# Fitting a minibinder to an IS30-like helix-turn-helix protein

The target was a protein from Oscillospiraceae containing a transposase IS30-like helix-turn-helix domain, and its sequence may represent a single domain: MIITTKRTNRCFSAPSLDFYIPRQEETTGERQVLRHLLQYGCRRCLSPAEQELIRLRYEQGKTVAAIAAEKGRAPSSISRSLRTAREKLYRFTEEAREIGQLCGMLRRQLQ

The starting design was a minibinder of 79 residues: MKEAMRLARRLEKRFGEDLLELYAPIAMEEAKSEVPEEKRDEFRRRFREALKKLSRRGRNAHMVIALSYKLEEIKRELQ

Predicted complex (target, then binder):
Amino acid sequence: MIITTKRTNRCFSAPSLDFYIPRQEETTGERQVLRHLLQYGCRRCLSPAEQELIRLRYEQGKTVAAIAAEKGRAPSSISRSLRTAREKLYRFTEEAREIGQLCGMLRRQLQ
Amino acid sequence: MKEAMRLARRLEKRFGEDLLELYAPIAMEEAKSEVPEEKRDEFRRRFREALKKLSRRGRNAHMVIALSYKLEEIKRELQ
């Protein structure tokens, strides 16, 4: 399993969009690793308010409108906060991609 | 191995003691796919024990390398 180091047309701008949508049976090792990385990134890089919005949007699947109504805020405000949070997580995943490279290097050298 | 150690030290500078926490699940999932399914519970048990022992000694780049050597040893024993 390899965490890609390149942005491609197949790589959505925010892989975090789908990190909480598991298959019915088992998640692949790639999704488990990405979920671990994103959970760590949320704890380290996001404010508590941003973490809550990510949970509501991507774990619970609520629409921006539903979140806005729940919190008594404008939908545009929720949308901007989510965009900021996603950008922070994306940068974290870019910083963390070299960990996958290290794993691949060591596995190749030790086989 | 010199290149891998160089990368590991750079990652240690960036992530500090969190590096081992981030590396371990990646390495475990990669190695687990090469272990027969009936031995994967034993593999996970030995991996956790090795990680616990190594993390008590340190959480630096050397421990990441040491964990990788240990994972290959466990994988080989269970194939």

The target site was helical. One stretch ran from Val33 through His36 and Tyr40 to Arg44. The other ran from Glu95 to Leu110 and offered a nonpolar strip of Ile99, Leu102, Cys103 and Leu106, bordered by the charges of Glu98 and Arg107. The binder met these with its first, second and fourth helices.

All structures and binding effects described here were computed, and none was measured. Each trial was made from the best design so far and compared with it.

## Trial 1: Pro25Ile and Ile26Phe

For the Pro25Ile and Ile26Phe variant, the predicted affinity improved. Both positions lay in the binder's second helix. Pro25 had touched the target's His36, and isoleucine reached Val33 as well. Phe26 kept the old contacts with target Val33, Ile99 and Cys103 and added Leu37 and Gly100.

Glycine has no side chain, so it plausibly left room for the ring, while removing proline may have steadied the helix. Neither change could be credited alone, and both were carried forward.

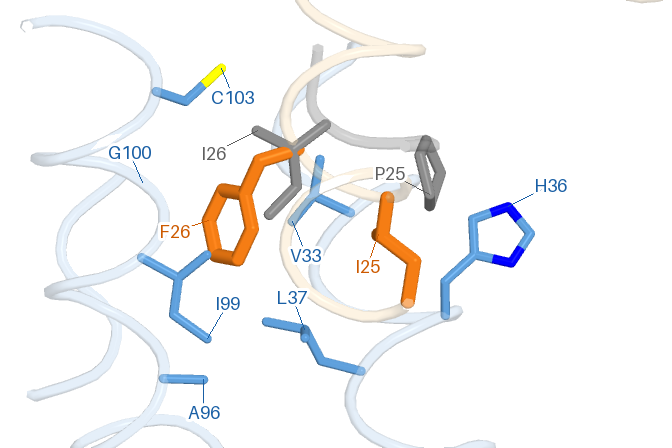
Ile26Phe and Pro25Ile are shown with target Val33, His36, Leu37, Ile99, Gly100 and Cys103, with old side chains gray, new ones orange and target residues blue. Only one of the repeated predictions is pictured each time, with dashes for its possible hydrogen bonds; the text counts only contacts that most of the models share.

## Trial 2: Arg14Tyr and Glu34Asp

Predicted affinity after Arg14Tyr and Glu34Asp stood far below that of the best design so far. In the binder's first helix, Tyr14 lay against target Glu95, as arginine had, and added a backbone hydrogen bond with Arg44. In the second, Asp34 formed a salt bridge with target Arg107, which glutamate had only grazed.

These gains did not explain the decline. Possible causes were the loss of a positive charge near acidic Glu95 and the loss of binder contacts with target Gln32, Tyr40 and Met105. Both changes were discarded.

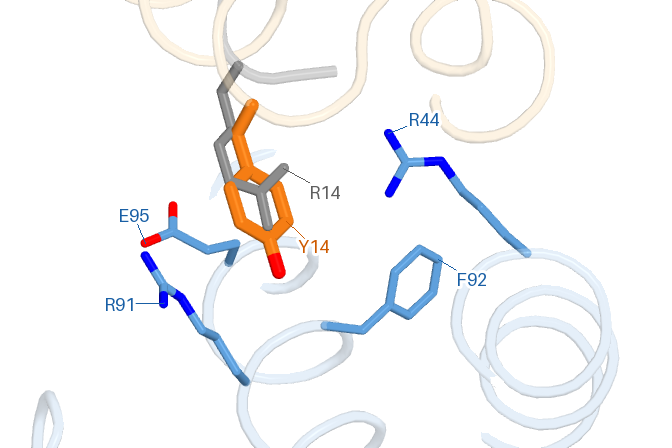
Arg14Tyr is shown with target Arg44, Arg91, Phe92 and Glu95.

## Trial 3: Glu30Ser and Glu72His

With Glu30Ser and Glu72His, predicted binding stayed about where it was. Glu30, in the binder's second helix, had touched target Cys103 and formed a salt bridge with Arg107, whereas serine merely rested against Arg107. In the fourth helix, His72 kept the contact with target Leu110 and added a hydrogen bond to its backbone.

Either the effects cancelled or neither mattered much. The pair was not kept.

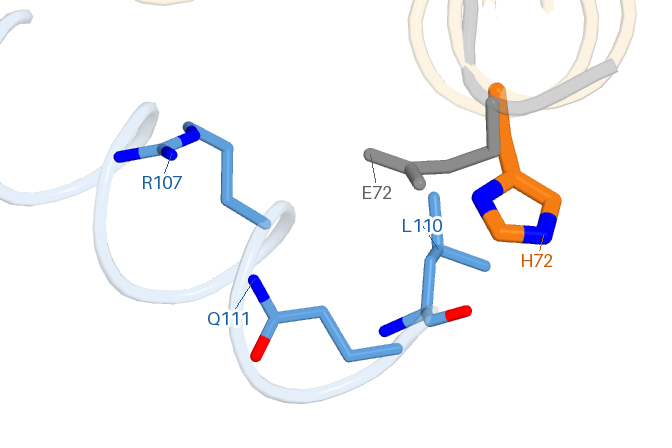
Glu72His is shown with target Arg107, Leu110 and Gln111.

## Trial 4: Phe15Leu and Glu21Pro

The modelled interface after Phe15Leu and Glu21Pro was plausibly far less stable. No reliable bound arrangement emerged, so the new contacts were unknown. Phe15, in the binder's first helix, had covered target Phe92, Glu95, Ala96 and Ile99, and Glu21, in the second, had rested against Tyr40.

Leucine may have been too small for that patch, and proline, which lacks a backbone amide hydrogen, may have disturbed the helix. Both were dropped.

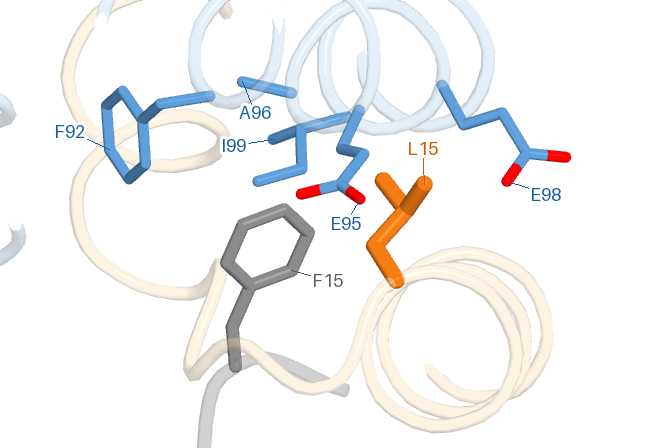
Phe15Leu is shown with target Phe92, Glu95, Ala96, Glu98 and Ile99, with the variant laid onto the earlier design's pose.

## Trial 5: Phe26Met and Glu29Asn

For the Phe26Met and Glu29Asn variant, the computed affinity declined sharply. In the binder's second helix, Met26 kept target Leu37 and Ile99 and reached Ala96, but gave up Val33, Gly100 and Cys103. The shorter Asn29 kept Val33 and lost Gln32. Binder Tyr23 also came away from target Ile99 and Leu102.

A slim, flexible chain probably filled the space between the target helices less well than a ring, although Asn29 may have shared the cost. Neither change was retained.

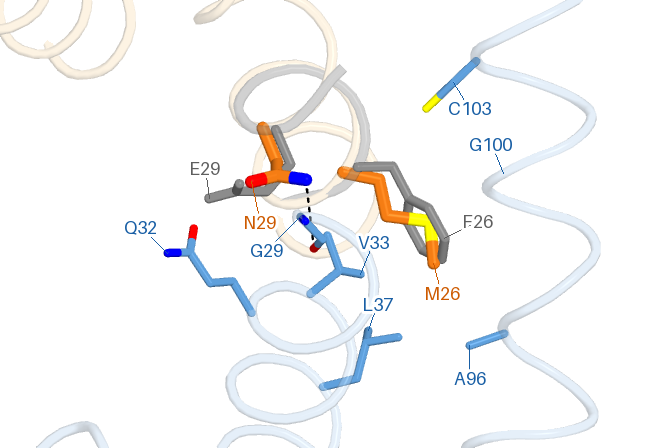
Phe26Met and Glu29Asn are shown with target Gln32, Val33, Leu37, Ala96, Gly100 and Cys103.

## Trial 6: Glu29Leu and Glu30Arg

Affinity after Glu29Leu and Glu30Arg was predicted to stand below that of the best design so far. Leu29 added target His36 to its contacts with Gln32 and Val33, while binder Ile25 lost Val33. Arg30 gave up target Cys103 and the Arg107 salt bridge, and instead lay against Gly100 and hydrogen-bonded to its backbone.

Serine had shed the same bridge without a net penalty. A positive charge near Arg107, or leucine crowding Ile25, therefore seemed a likelier cause. The pair was set aside.

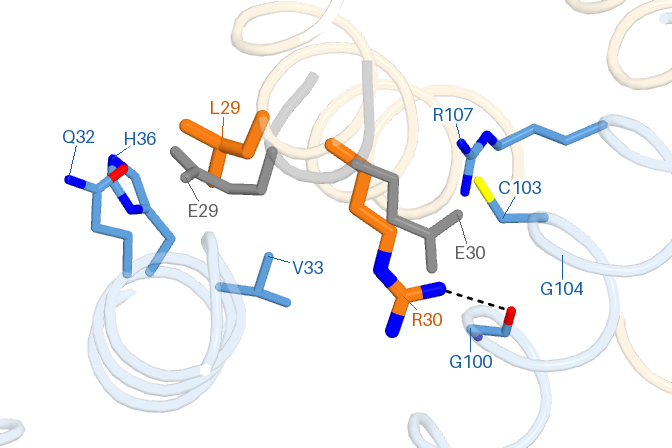
Glu29Leu and Glu30Arg are shown with target Gln32, Val33, His36, Gly100, Cys103 and Arg107.

## Trial 7: Arg14Phe and Phe15Val

With Arg14Phe and Phe15Val, predicted binding went down steeply. Phe14 extended from target Glu95 to Glu98 and Ile99, while Val15 kept only Ile99 of the broad patch that Phe15 had covered. The binder shifted, and its Ala4 moved from target Met105 and Leu106 to Leu110.

Moving the ring one position along apparently did not replace its original fit, and valine also suits helices poorly. Neither change went forward.

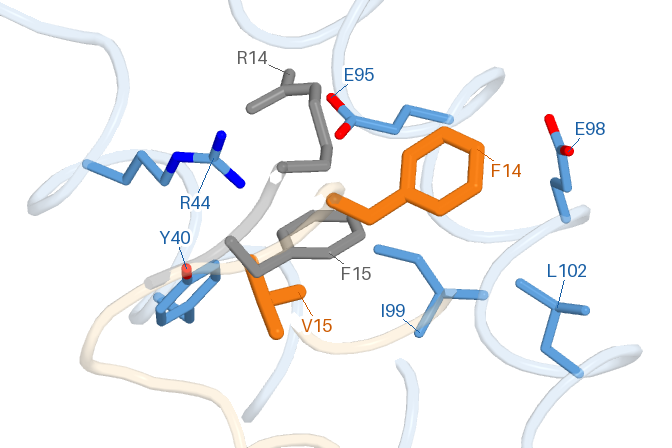
Arg14Phe and Phe15Val are shown with target Tyr40, Arg44, Glu95, Glu98, Ile99 and Leu102, with the old binder laid onto the new pose.

## Trial 8: Leu22Phe and Tyr69Glu

The computed interface after Leu22Phe and Tyr69Glu was plausibly much less stable. In the binder's second helix, Phe22 kept target Tyr40 and Ile99 but exchanged Phe92 for Leu37. In the fourth, Glu69 still met target Leu110. Binder Phe15 lost target Ala96, and binder Glu21 lost Tyr40.

The larger ring may have displaced its neighbors, and a carboxylate was probably a poorer partner for Leu110 than tyrosine. Both changes were discarded.

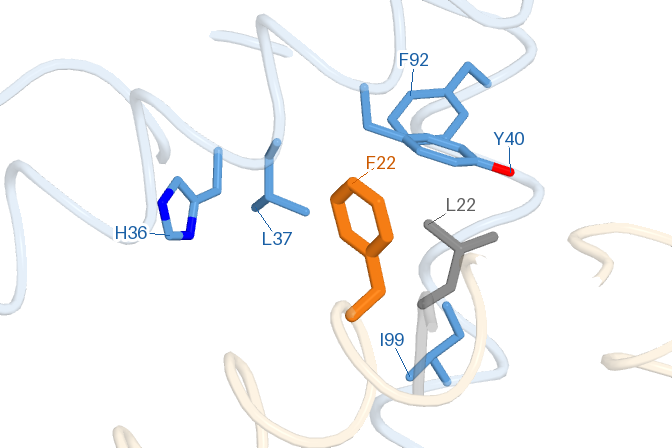
Leu22Phe is shown with target His36, Leu37, Tyr40, Phe92 and Ile99.

## Trial 9: Ala4Pro and Phe26Ile

For the Ala4Pro and Phe26Ile variant, the predicted affinity declined. Pro4, early in the binder's first helix, kept target Met105 and Leu106 and added Gln109. Ile26 retained target Val33, Leu37, Ile99 and Cys103 but, like methionine, missed Gly100.

This again suggested a benefit from the ring at position 26, though proline could also have strained the first helix. The pair was not kept.

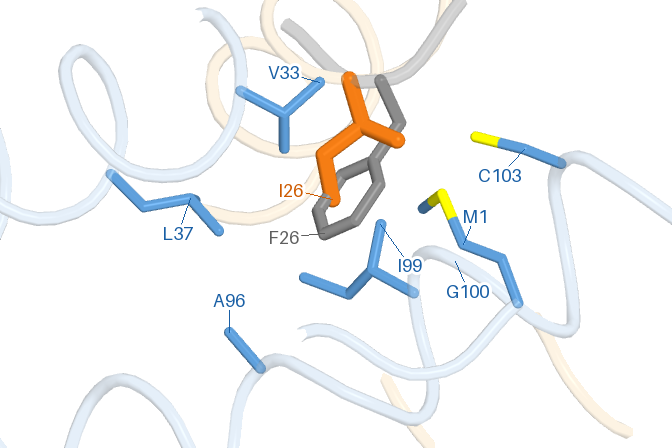
Phe26Ile is shown with target Val33, Leu37, Ala96, Ile99, Gly100 and Cys103.

## Trial 10: Met1Leu and Arg14Phe

Modelled affinity after Met1Leu and Arg14Phe stood far below that of the best design so far. At the binder's N-terminus, Met1 had rested on target Leu106, whereas leucine only brushed Gln109 and Leu110. Phe14 left target Glu95 for Phe92 and Ile99.

Every variant with a ring at position 14 had fared much worse, which suggested that arginine better suited the acidic surface nearby. Each had carried another change, however, so this remained an inference. Both changes were dropped.

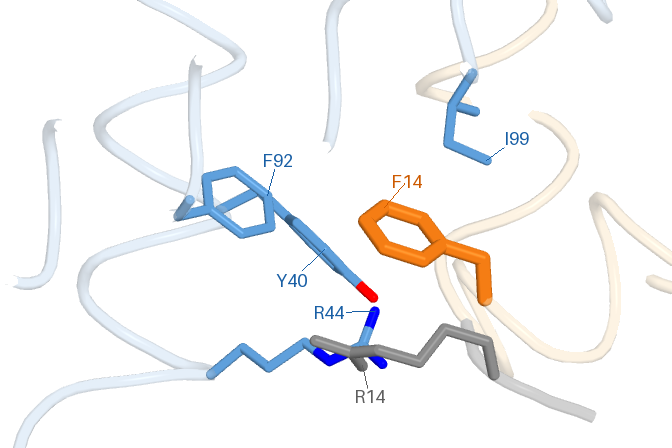
Arg14Phe is shown with target Tyr40, Arg44, Phe92 and Ile99, with the old binder laid onto the new pose.

## Trial 11: Ile25Asn and Ala27Tyr

With Ile25Asn and Ala27Tyr, computed binding fell a long way. Ile25 had covered target Val33 and His36, but asparagine found no lasting partner. Further along the binder's second helix, Tyr27 pressed against target Cys103 and Arg107, where alanine had scarcely reached Cys103. Binder Glu21 lost target Tyr40, and binder Leu22 lost Phe92.

The polar amide probably left a nonpolar patch uncovered, and the bulky tyrosine may have wedged the surfaces apart. Neither was retained.

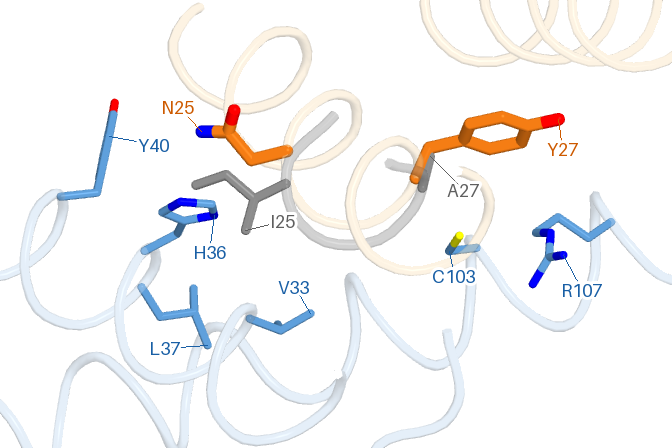
Ile25Asn and Ala27Tyr are shown with target Val33, His36, Leu37, Tyr40, Cys103 and Arg107.

## Trial 12: Glu3Asp and Asp18Leu

The predicted interface after Glu3Asp and Asp18Leu was plausibly far less stable, and the binder could not be placed with confidence. Glu3, in the first helix, had only skimmed target Met105. Asp18, in the second, had lain against target Tyr40, hydrogen-bonded to it and formed a salt bridge with Arg44.

Leucine's side chain could supply neither polar interaction, which made it the likelier cause, though it was not tested alone. The pair was set aside.

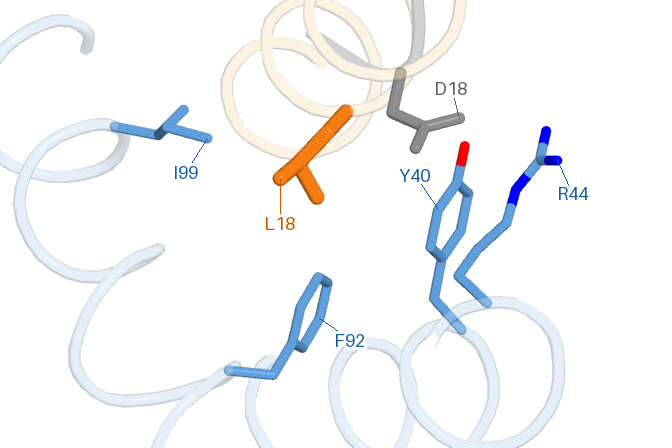
Asp18Leu is shown with target Tyr40, Arg44, Phe92 and Ile99, with the variant laid onto the earlier design's pose.

## Trial 13: Leu7Gln and Glu21Asp

For the Leu7Gln and Glu21Asp variant, the computed affinity improved. In the binder's first helix, position 7 moved its contact from target Leu102 to Met105, and Ala8 also lost Leu102. In the second, Asp21 stayed against target Tyr40 and added a hydrogen bond to it, while Ile25 gained Leu37.

The shorter acid may have placed its carboxylate better for the tyrosine hydroxyl, and glutamine may have suited the partly exposed rim. Their shares could not be separated. Both were carried forward, making this the best design so far.

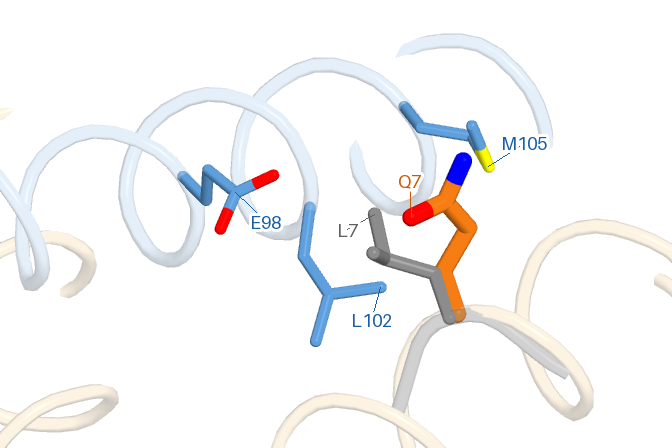
Leu7Gln is shown with target Glu98, Leu102 and Met105.

## Trial 14: Asp21Met and Ala27Ile

Predicted affinity after Asp21Met and Ala27Ile stood below that of the best design so far. Met21 still touched target Tyr40 but lost the hydrogen bond. Ile27 reached target Cys103 and Arg107, as tyrosine had, and binder Ser68 lost target Leu106.

The result was consistent with a useful hydrogen bond at position 21, limited room at position 27, or both. Neither change went forward.

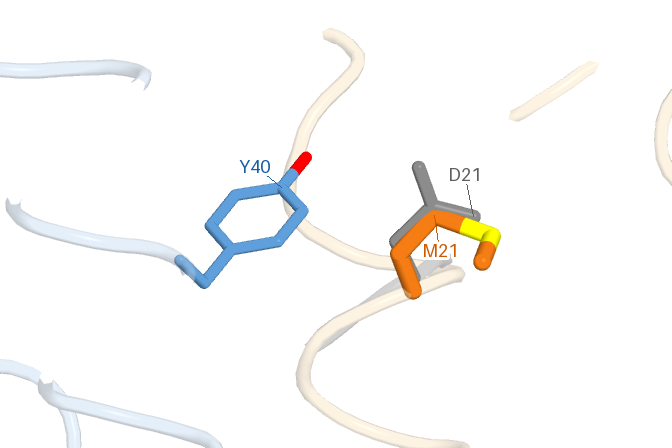
Asp21Met is shown with target Tyr40.

## Trial 15: Met1Phe and Leu19Trp

With Met1Phe and Leu19Trp, predicted binding dropped greatly. Met1 had lain against target Leu106 and Leu110, but phenylalanine only grazed Leu106 and Gln109. In the binder's second helix, Leu19 had rested on target Ile99, whereas tryptophan made only glancing contact with Ile99 and Leu102.

Binder Val64 gained target Leu106 and binder Glu72 formed a salt bridge with Arg107, but binder Gln7, Ile25 and Ile65 each lost contact with a nonpolar partner. The added bulk seemed to have disturbed a close fit, and both changes were discarded.

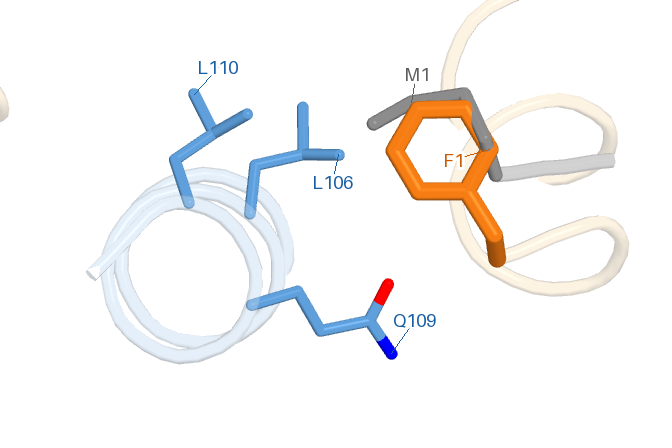
Met1Phe is shown with target Leu106, Gln109 and Leu110.

## Trial 16: Glu34Lys and Glu72Ala

The modelled interface after Glu34Lys and Glu72Ala was plausibly as stable as before. Binder Glu34 had formed a salt bridge with target Arg107 in the best design so far, and lysine put a like charge there instead. Ala72 hardly reached target Leu110, and binder Gln7 lost Met105.

The contacts alone would have suggested a decline. These positions probably lay at a forgiving edge, where water could screen the charges. The pair was not kept.

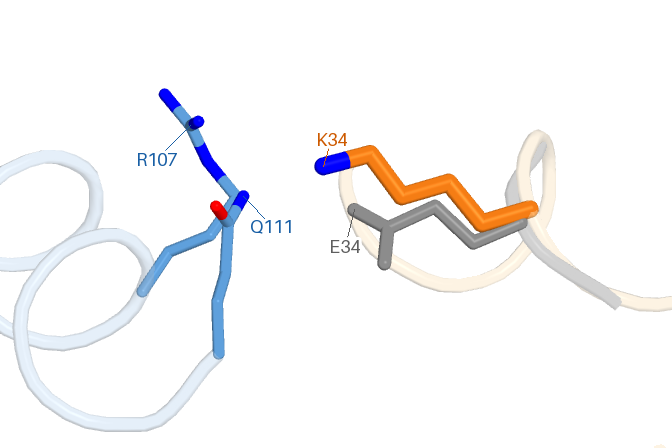
Glu34Lys is shown with target Arg107 and Gln111.

## The resulting design

The best design overall came from trial 13 and carried Leu7Gln, Glu21Asp, Pro25Ile and Ile26Phe. Its interface was modelled with confidence, and it was predicted to bind far better than the starting design.

Its sequence was: MKEAMRQARRLEKRFGEDLLDLYAIFAMEEAKSEVPEEKRDEFRRRFREALKKLSRRGRNAHMVIALSYKLEEIKRELQ

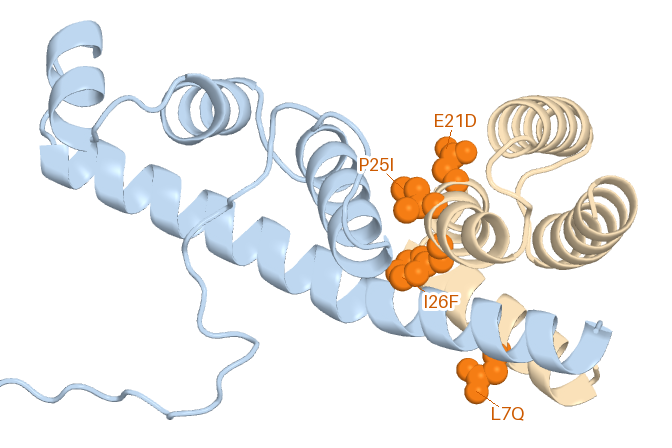
The whole final complex is shown with the target pale blue, the binder pale orange and the side chains that differ from the start as orange spheres.

## What this target wants from a binder

The predictions favored a closely fitted nonpolar center, although the changes came in pairs and each single preference remained an inference. Binder Phe15 and Phe26 supplied rings on either side of target Ile99, with Phe26 reaching over Gly100. Leucines at binder positions 11, 19 and 22, together with Tyr23, completed that center. Ile25 covered target Val33, His36 and Leu37, while binder Met1, Ala4, Ile65 and Tyr69 covered the end around target Leu106 and Leu110.

Around this center, the predictions favored short acids at binder positions 18 and 21, both hydrogen-bonding to target Tyr40 and Asp18 also pairing with Arg44. They also favored arginine at binder position 14, beside target Glu95. Glutamine was accepted at position 7, and positions 34 and 72 appeared tolerant, as did position 30 toward serine.

The predictions disfavored variants with smaller or nonaromatic side chains at binder positions 15 and 26, rings at 1, 14, 19 or 22, or added bulk at 27. The same held for asparagine at 25, arginine at 30, glutamate at 69, replacing the acids at 18 and 21 with nonpolar residues, and introducing proline into the interface helices. New contacts often accompanied weaker predicted binding when established ones were lost elsewhere.